# Swaps in a minibinder against a Pelomicrobium DUF3301 protein

The target is a DUF3301 domain-containing protein from Pelomicrobium.

Target sequence: MAWEIIALLALAAGLAFWYDTLRAREAALKVGKSLCQRAGVQLLDETVTVAAWGVGRNFNGRLAIRRRYRFEYSDTGDNRRQGCILLLGTEVLEARLEPDGGRPWPQTSP

Starting minibinder: HHEEEIKRRKYLIALYEMYIILSGLYLFARQVGNEELAAKIAELMEEVGRAIARTEAGEPDDEEVDRLVDRLTDILKETIEVAEEAAAAAQ

In silico complex, binder last:
């Protein structure tokens, strides 16, 4: 009895999270492609991945999932450099190409 | 008056959302028998309840809410680990 109800709630929560993740990834890809086009560099293989996540508050005070994405780009065609996109839900808080040859930022493991 | 009311509403919305989320996590922790996780969740729920009372009394504290949100992130990550362990044990 209790396990069946918990399983249904977990499935619903999982589907909602998965949908939110898909929407956030779509927003990150659009921003990453736009940023690379404006900088005259090439986004490599659509390599946008989530490096870290958490919970934050948006401007309306509601809780939203904060995601930090990493992506790779090439400015010469022969190298790989890194960039960062920070989303709160689907809102872009920060998007940049790393300034110093792809040196990684401090990472927090899941 | 308007600015104070808007701030209070924003804080209360976040705090109530936290409380609802934590209530669900607490039930899960109790169901799987993880008393340590359940106690951590209960402690955070008490802190959220006190923050709600302070905010309703007109003393909203933005830093307190942000700290509570950070702790919610930690609890969520721990609960996911417990859920993964429970699912693996059922295999």
């Amino acid at each position: 009895m209790a396990w069946e109800i918990i399983a249904l709630l977990a499935l619903a929560a999982g589907l909602a999270f998965w949908y939110d993740t898909l929407r956030a990834r779509e927003a990150a890809l659009k921003v990453g492609k736009s940023l690379c086009q404006r900088a005259g560099v090439q986004l490599l293989d659509e390599t946008v991945t989530v490096a870290a996540w958490g919970v934050g508050r948006n401007f309306n005070g509601r809780l939203a999932i904060r995601r930090r994405y990493r992506f790779e780009y090439s400015d010469t065609g022969d190298n790989r450099r890194q960039g960062c996109i920070l989303l709160l839900g689907t809102e872009v808080l920060e998007a940049r190409l790393e300034p110093d040859g792809g040196r990684p930022w401090p990472q927090t493991s899941p | 008056h308007h600015e104070e009311e808007i701030k209070r509403r924003k804080y209360l919305i976040a705090l109530y959302e936290m409380y609802i989320i934590l209530s669900g996590l607490y039930l899960f922790a109790r169901q799987v028998g993880n008393e340590e996780l359940a106690a951590k969740i209960a402690e955070l729920m008490e802190e959220v309840g006190r923050a709600i009372a302070r905010t309703e009394a007109g003393e909203p504290d933005d830093e307190e809410v942000d700290r509570l949100v950070d702790r919610l992130t930690d609890i969520l990550k721990e609960t996911i680990e417990v859920a993964e362990e429970a699912a693996a044990a059922a295999q």

All structures and binding changes here are computed predictions, not laboratory observations.

## 1. T73Y

I'd call T73Y a heavy loser for predicted binding, so the starting design remains the running best. In binder helix 3, T73 sits against target G54 and hydrogen-bonds to the backbone of V55. With tyrosine, no reliable binding pose emerges, probably because the ring is too large to lie so close to the target strand.

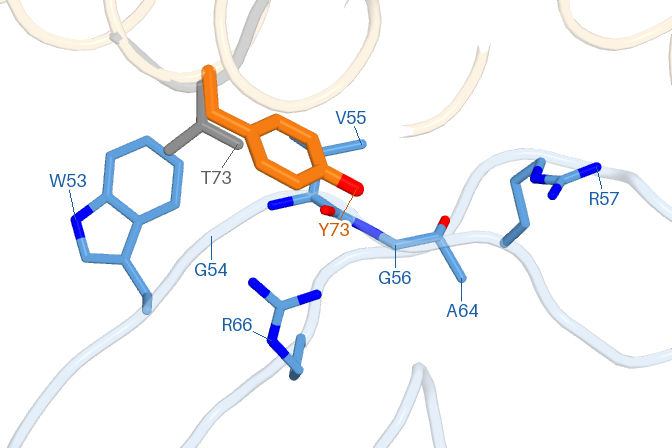
T73Y laid onto the earlier pose beside target G54 and V55, with the old side chain gray, the new one orange and target residues blue. The close-ups each come from a single predicted structure, whose polar contacts are dashed; the description keeps to bonds found in a majority of the models.

## 2. Y11N

The binder with Y11N is predicted to bind more avidly than the running best, and replaces it. Y11, in helix 1, only grazes target R57, whereas asparagine hydrogen-bonds to it. The short amide seems better placed than the long ring to accept a bond from arginine.

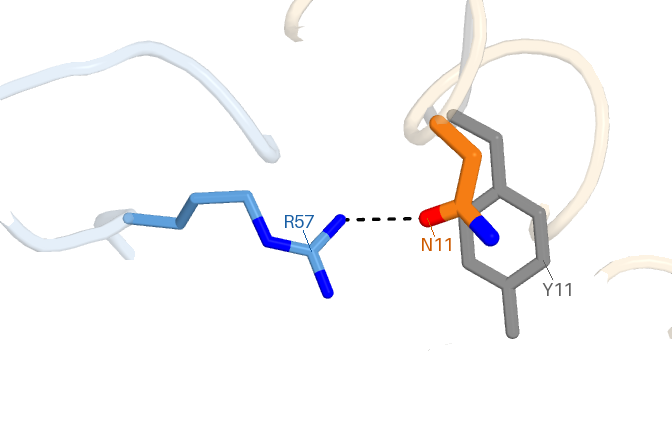
Y11N beside target R57.

## 3. L27Y

With the running best as the baseline, L27Y leaves predicted affinity about level and is set aside. L27, in helix 1, has no lasting target contact. Tyrosine reaches target I6, and binder V69 picks up target R57 and L63, but the added contact brings no clear benefit.

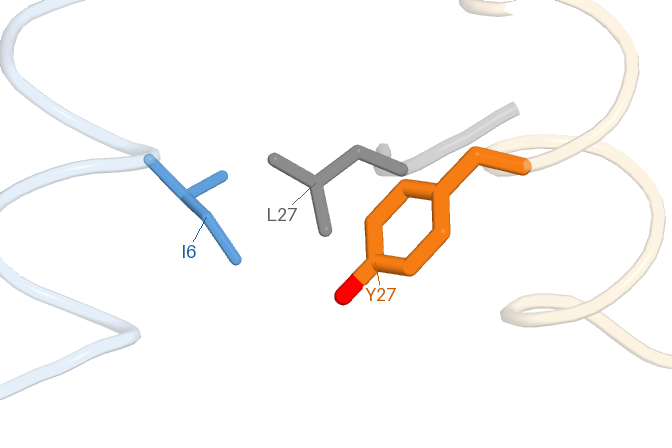
L27Y beside target I6.

## 4. A14T and D74P

I'd call A14T with D74P a predicted winner, and this variant becomes the running best. In helix 1, A14 simply rests against target R57. Threonine keeps that contact and adds hydrogen bonds to R57 and the backbone of G61, including a main-chain link. Position 74, in helix 3, makes no sustained contact as either residue. Binder K10 shifts from target N60 to F59, V69 gains target L63, and binder D62 loses its salt bridge to R57. The new hydrogen bonds are a plausible cause, though the two swaps are not separated.

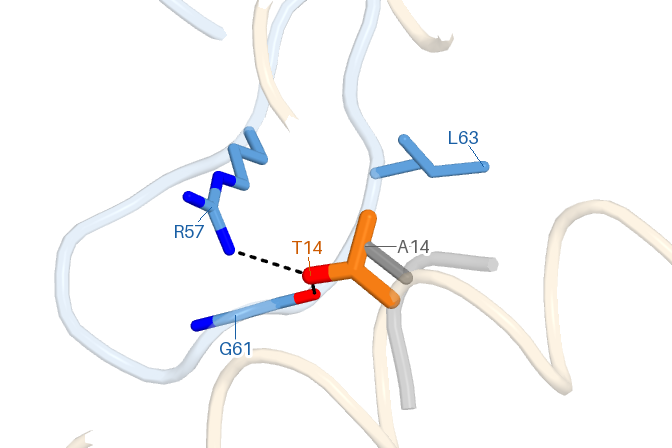
A14T among target R57, G61 and L63.

## 5. N11D and T14Y

The binder with N11D and T14Y is expected to bind far less avidly than the running best, and is dropped. Both helix 1 positions previously hydrogen-bond to target R57; now the model cannot place the binder with confidence. Aspartate could in principle pair with arginine, so I suspect crowding by tyrosine near target G61, though either swap could be responsible.

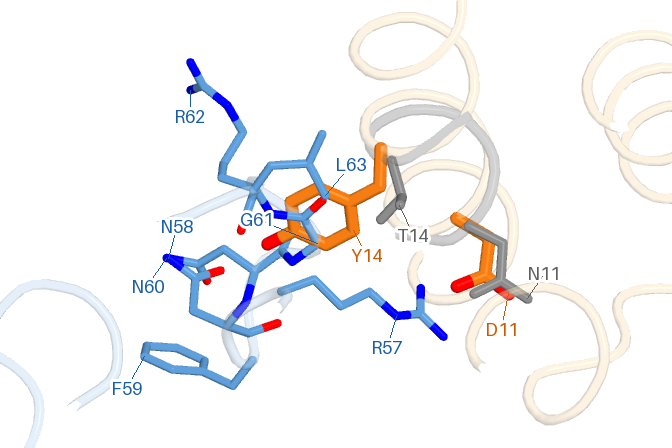
N11D and T14Y laid onto the earlier pose, along target R57 through L63.

## 6. E17I

Relative to the running best, E17I sharply lowers predicted affinity and is not kept. E17, in helix 1, lies against target R62 and L63, forming a salt bridge with R62 and a hydrogen bond to the L63 backbone. Isoleucine can supply neither polar interaction, which may be why no dependable pose remains.

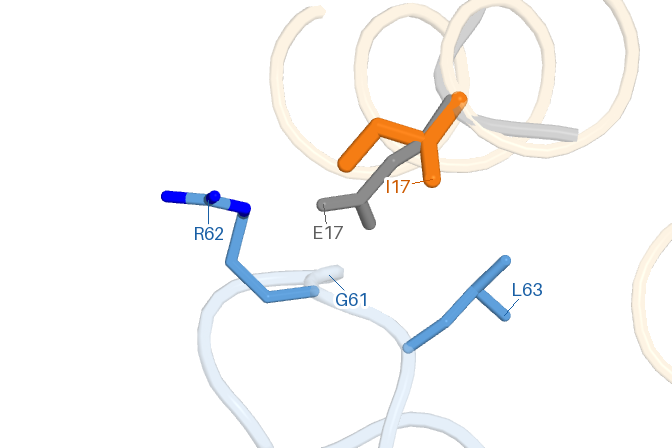
E17I laid onto the earlier pose near target G61, R62 and L63.

## 7. N11R and I80V

I'd call N11R with I80V a loser for predicted binding, and neither carries forward. R11 only brushes target R57, giving up asparagine's hydrogen bond and bringing like charges close. In helix 3, the shorter V80 loses isoleucine's hold on target W53. Either loss could matter, and gains elsewhere, including a restored salt bridge from binder D62 to R57, do not compensate.

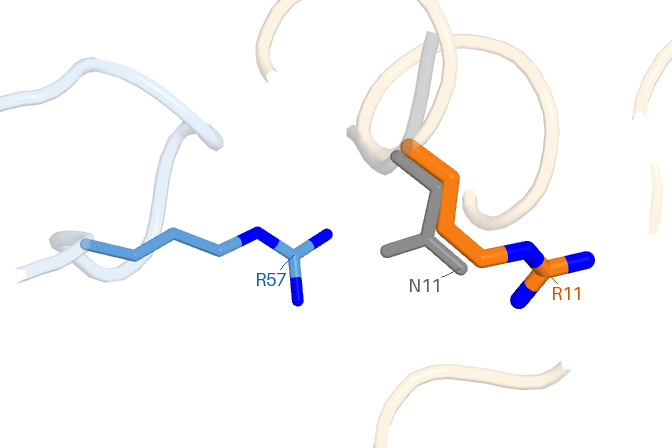
N11R beside target R57.

## 8. D66W

The binder with D66W is predicted to bind less avidly than the running best, which stands. In helix 3, D66 forms a salt bridge with target R57; tryptophan only leans against it. Binder V32 also loses target W3, and K10 slips from target F59 to N60. An aromatic face appears a poor substitute for negative charge here.

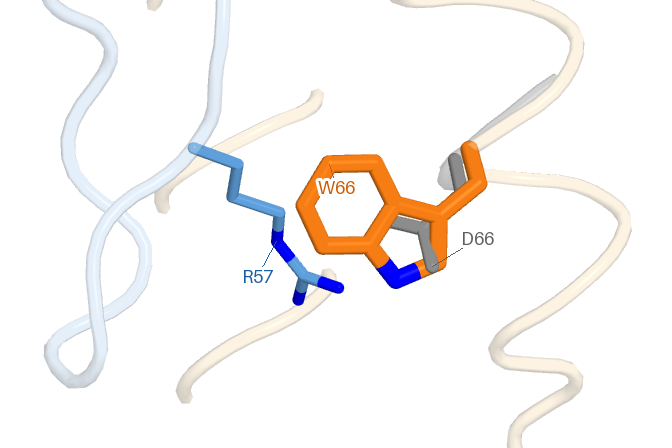
D66W beside target R57.

## 9. K10L and L76W

Against the running best, K10L with L76W lowers predicted affinity, and both are discarded. In helix 1, K10 lies along target F59 and G61, while leucine meets only N60. In helix 3, L76 hardly reaches target V55, while tryptophan contacts both V55 and W53. Weaker engagement of the loop may outweigh that gain, or the bulky ring may carry its own cost.

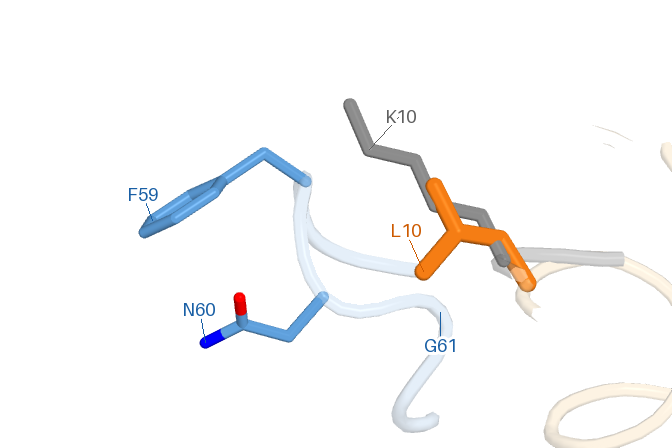
K10L at the target loop of F59, N60 and G61.

## 10. E17L

I'd call E17L a heavy predicted loser, leaving the running best in place. Like isoleucine, leucine removes the salt bridge to target R62 and the hydrogen bond to the L63 backbone, and yields no trustworthy pose. Since differently branched side chains fare alike, the missing carboxylate is the likely cause.

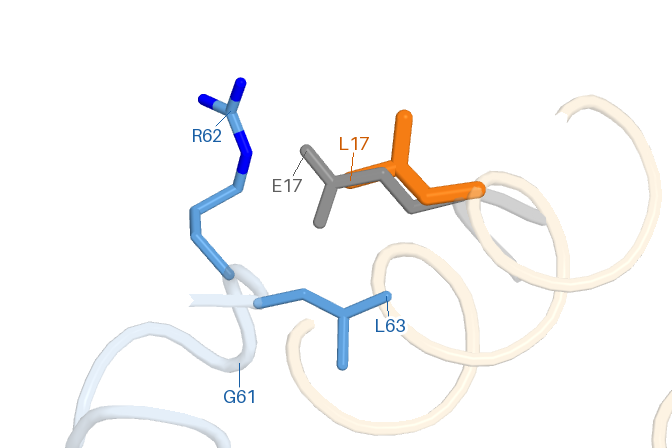
E17L laid onto the earlier pose near target G61, R62 and L63.

## 11. L72V

The binder with L72V is expected to bind about as avidly as the running best, and is not adopted. L72, in helix 3, skims target V55 and L63. Valine settles against V55, while binder V32 loses target W3. This position seems to tolerate a smaller hydrophobic residue.

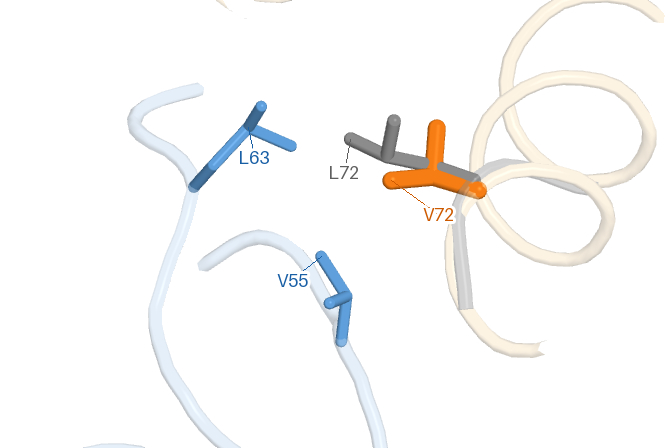
L72V near target V55 and L63.

## 12. K10N

With the running best as the baseline, K10N keeps predicted affinity roughly unchanged, so lysine stays. Asparagine trades lysine's contacts with target F59 and G61 for a hydrogen bond to the F59 backbone and contact with N60. Positive charge therefore looks dispensable at this loop.

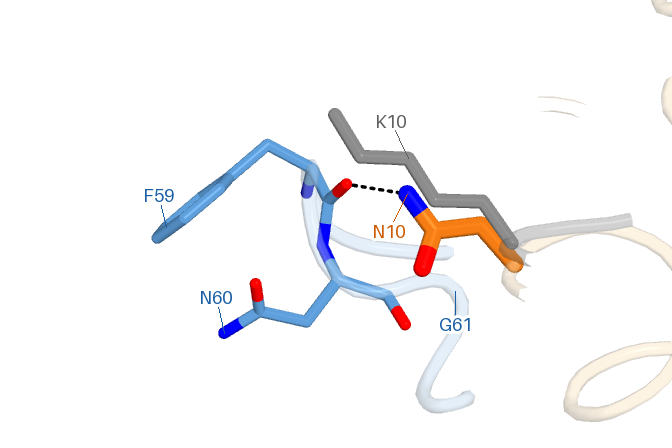
K10N beside target F59, N60 and G61.

## 13. L72V and I80M

I'd call L72V with I80M neutral for predicted binding, and neither is retained. V72 again meets target V55, and methionine takes over isoleucine's contact with target W53. Unlike valine at position 80, it reaches the ring, suggesting that sufficient hydrophobic length matters more than exact shape.

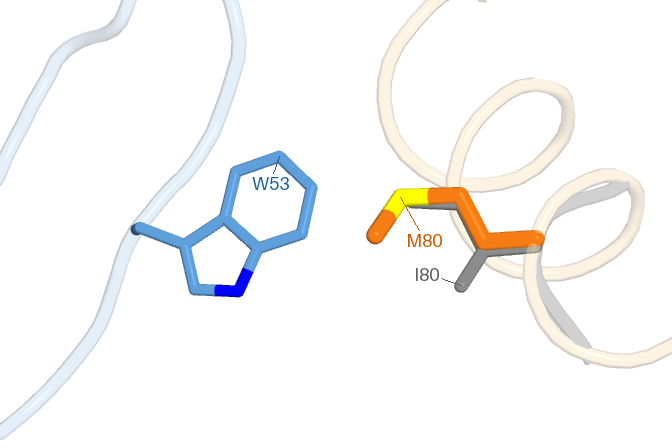
I80M beside target W53.

## 14. Q31W and V65Q

The binder with Q31W and V65Q is predicted to bind much less avidly than the running best, and is dropped. In helix 1, Q31 touches target W3 and I6. Tryptophan keeps only W3, which binder V32 now loses. In helix 3, Q65 contacts target R57 as valine does. A poorer fit against the target's N-terminal helix may contribute, but the contacts do not fully explain so large a fall.

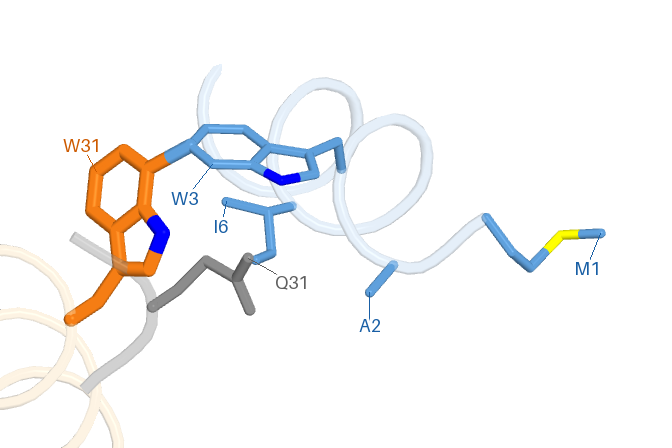
Q31W near target W3 and I6.

## 15. E17D and L72R

Compared with the running best, E17D with L72R greatly lowers predicted affinity and goes no further. The model finds no convincing pose. Aspartate keeps the charge but may be too short to reach both target R62 and the L63 backbone. Arginine at binder position 72 puts a charge beside the target's hydrophobic V55 and L63, so blame cannot be assigned.

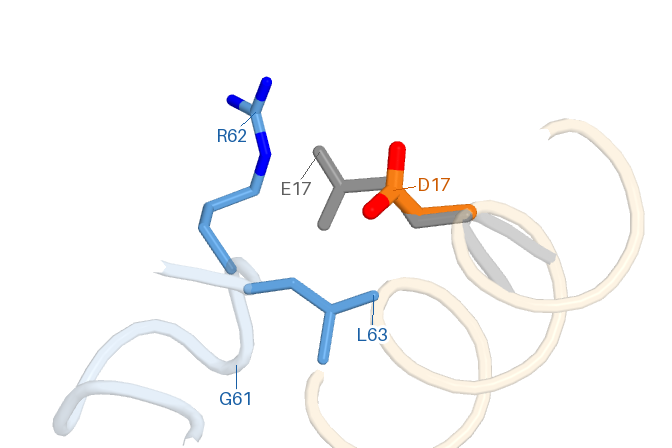
E17D laid onto the earlier pose near target G61, R62 and L63.

## 16. T14V and V69I

I'd call T14V with V69I a predicted loser, and the running best holds. Valine resembles threonine without its hydroxyl; it contacts target R62 and L63 but loses the hydrogen bonds to R57 and G61. In helix 3, I69 adds target R57 to valine's contacts with V55, G56 and L63, while binder V65 loses R57 and K10 loses target F59. The missing hydrogen bonds are my leading suspect, though neither swap is isolated.

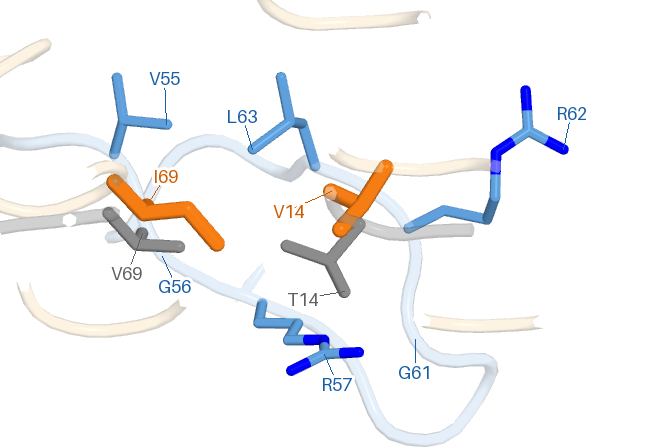
T14V and V69I near target V55, G56, R57, G61, R62 and L63.

## 17. T14N and V65A

The binder with T14N and V65A is expected to bind far less avidly than the running best, and is set aside. N14 touches target R57 and L63 and still hydrogen-bonds to the G61 backbone, but loses the bond to R57 and the main-chain link. A65 scarcely reaches R57, and binder K10 and V32 lose target F59 and W3, respectively. Both swaps loosen the hold on R57, which may explain the drop.

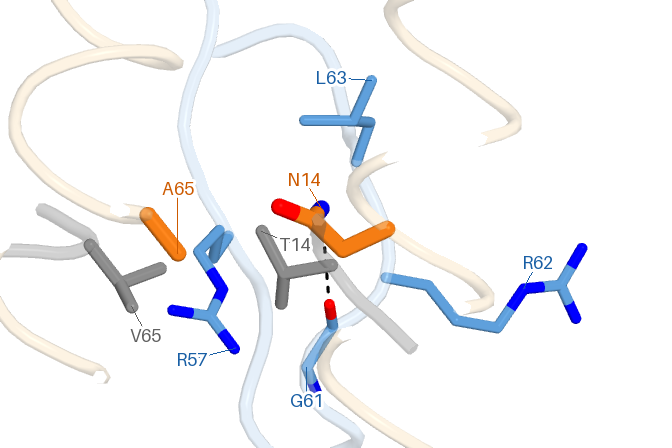
T14N and V65A around target R57, G61, R62 and L63.

## 18. V65W and D66Y

From the running best, V65W with D66Y steeply lowers predicted affinity, so neither is kept. Two large rings replace the valine contact and aspartate salt bridge at target R57, and no credible pose results. Crowding and lost charge pairing could both contribute.

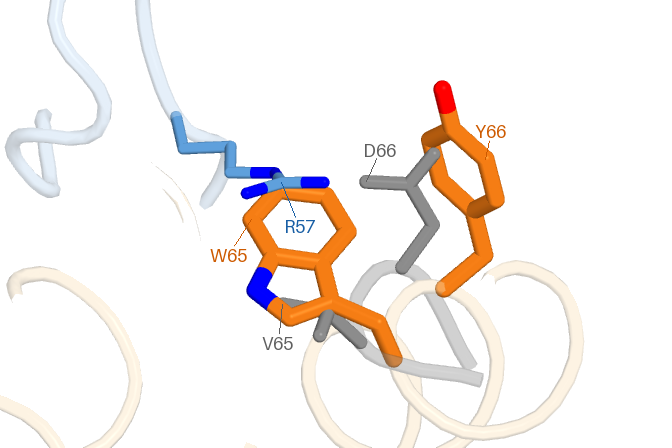
V65W and D66Y laid onto the earlier pose beside target R57.

## 19. M18L and V32I

I'd call M18L with V32I neutral for predicted binding, and the running best is unchanged. In helix 1, leucine firms up methionine's faint contact with target L63, and I32 meets target W3 as valine does. Binder L72 also gains target V55. These conservative swaps seem tolerated without adding much.

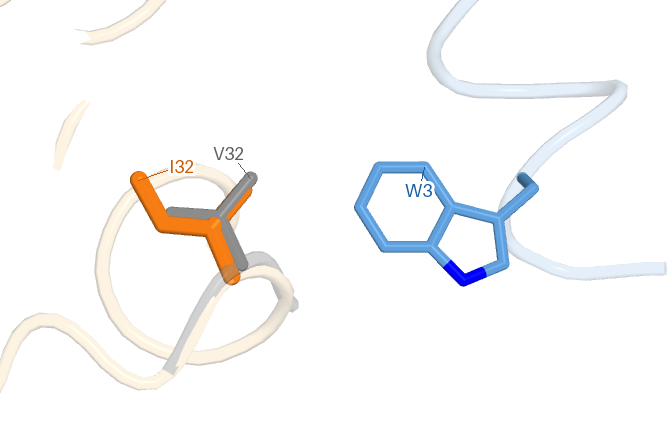
V32I beside target W3.

## The resulting design

The best design overall carries Y11N, A14T and D74P. It has a confidently modelled interface and is predicted to bind far better than the start.

Final sequence: HHEEEIKRRKNLITLYEMYIILSGLYLFARQVGNEELAAKIAELMEEVGRAIARTEAGEPDDEEVDRLVDRLTPILKETIEVAEEAAAAAQ

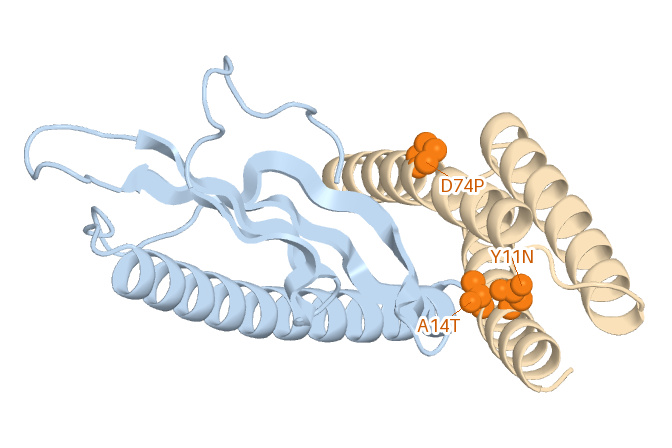
The whole final complex, with the target pale blue, the binder pale orange and side chains that differ from the start as orange spheres.

## What this target wants

The predictions favor compact, mostly polar partners around target R57: binder N11 and T14 for hydrogen bonds, D66 for a salt bridge, and V65 for close contact. T14 also engages the target's G61 backbone. They strongly favor glutamate at binder position 17, which pairs with target R62 and bonds to the L63 backbone.

Along the target's W53–G56 strand, the modelled interface relies on a small hydrogen-bonding residue at binder position 73, a hydrophobic one at 69, K77 bonding to the W53 backbone, and isoleucine or methionine at 80. Binder I13 rests on target R62, while Q31 and a branched hydrophobic residue at 32 cover the target's N-terminal helix. Lysine or asparagine serves at binder position 10, and positions 18 and 72 accept conservative hydrophobic swaps.

The predictions argue against hydrophobic replacements for binder E17 and large rings at 66 or 73. Paired swaps suggest, less firmly, avoiding rings at 14, 31 and 65, arginine at 11 or 72, and shortening at 65 or 80. Extra hydrophobic contact brings no clear predicted gain; the favored designs preserve the salt bridges at binder positions 17 and 66 and add well-placed hydrogen bonds.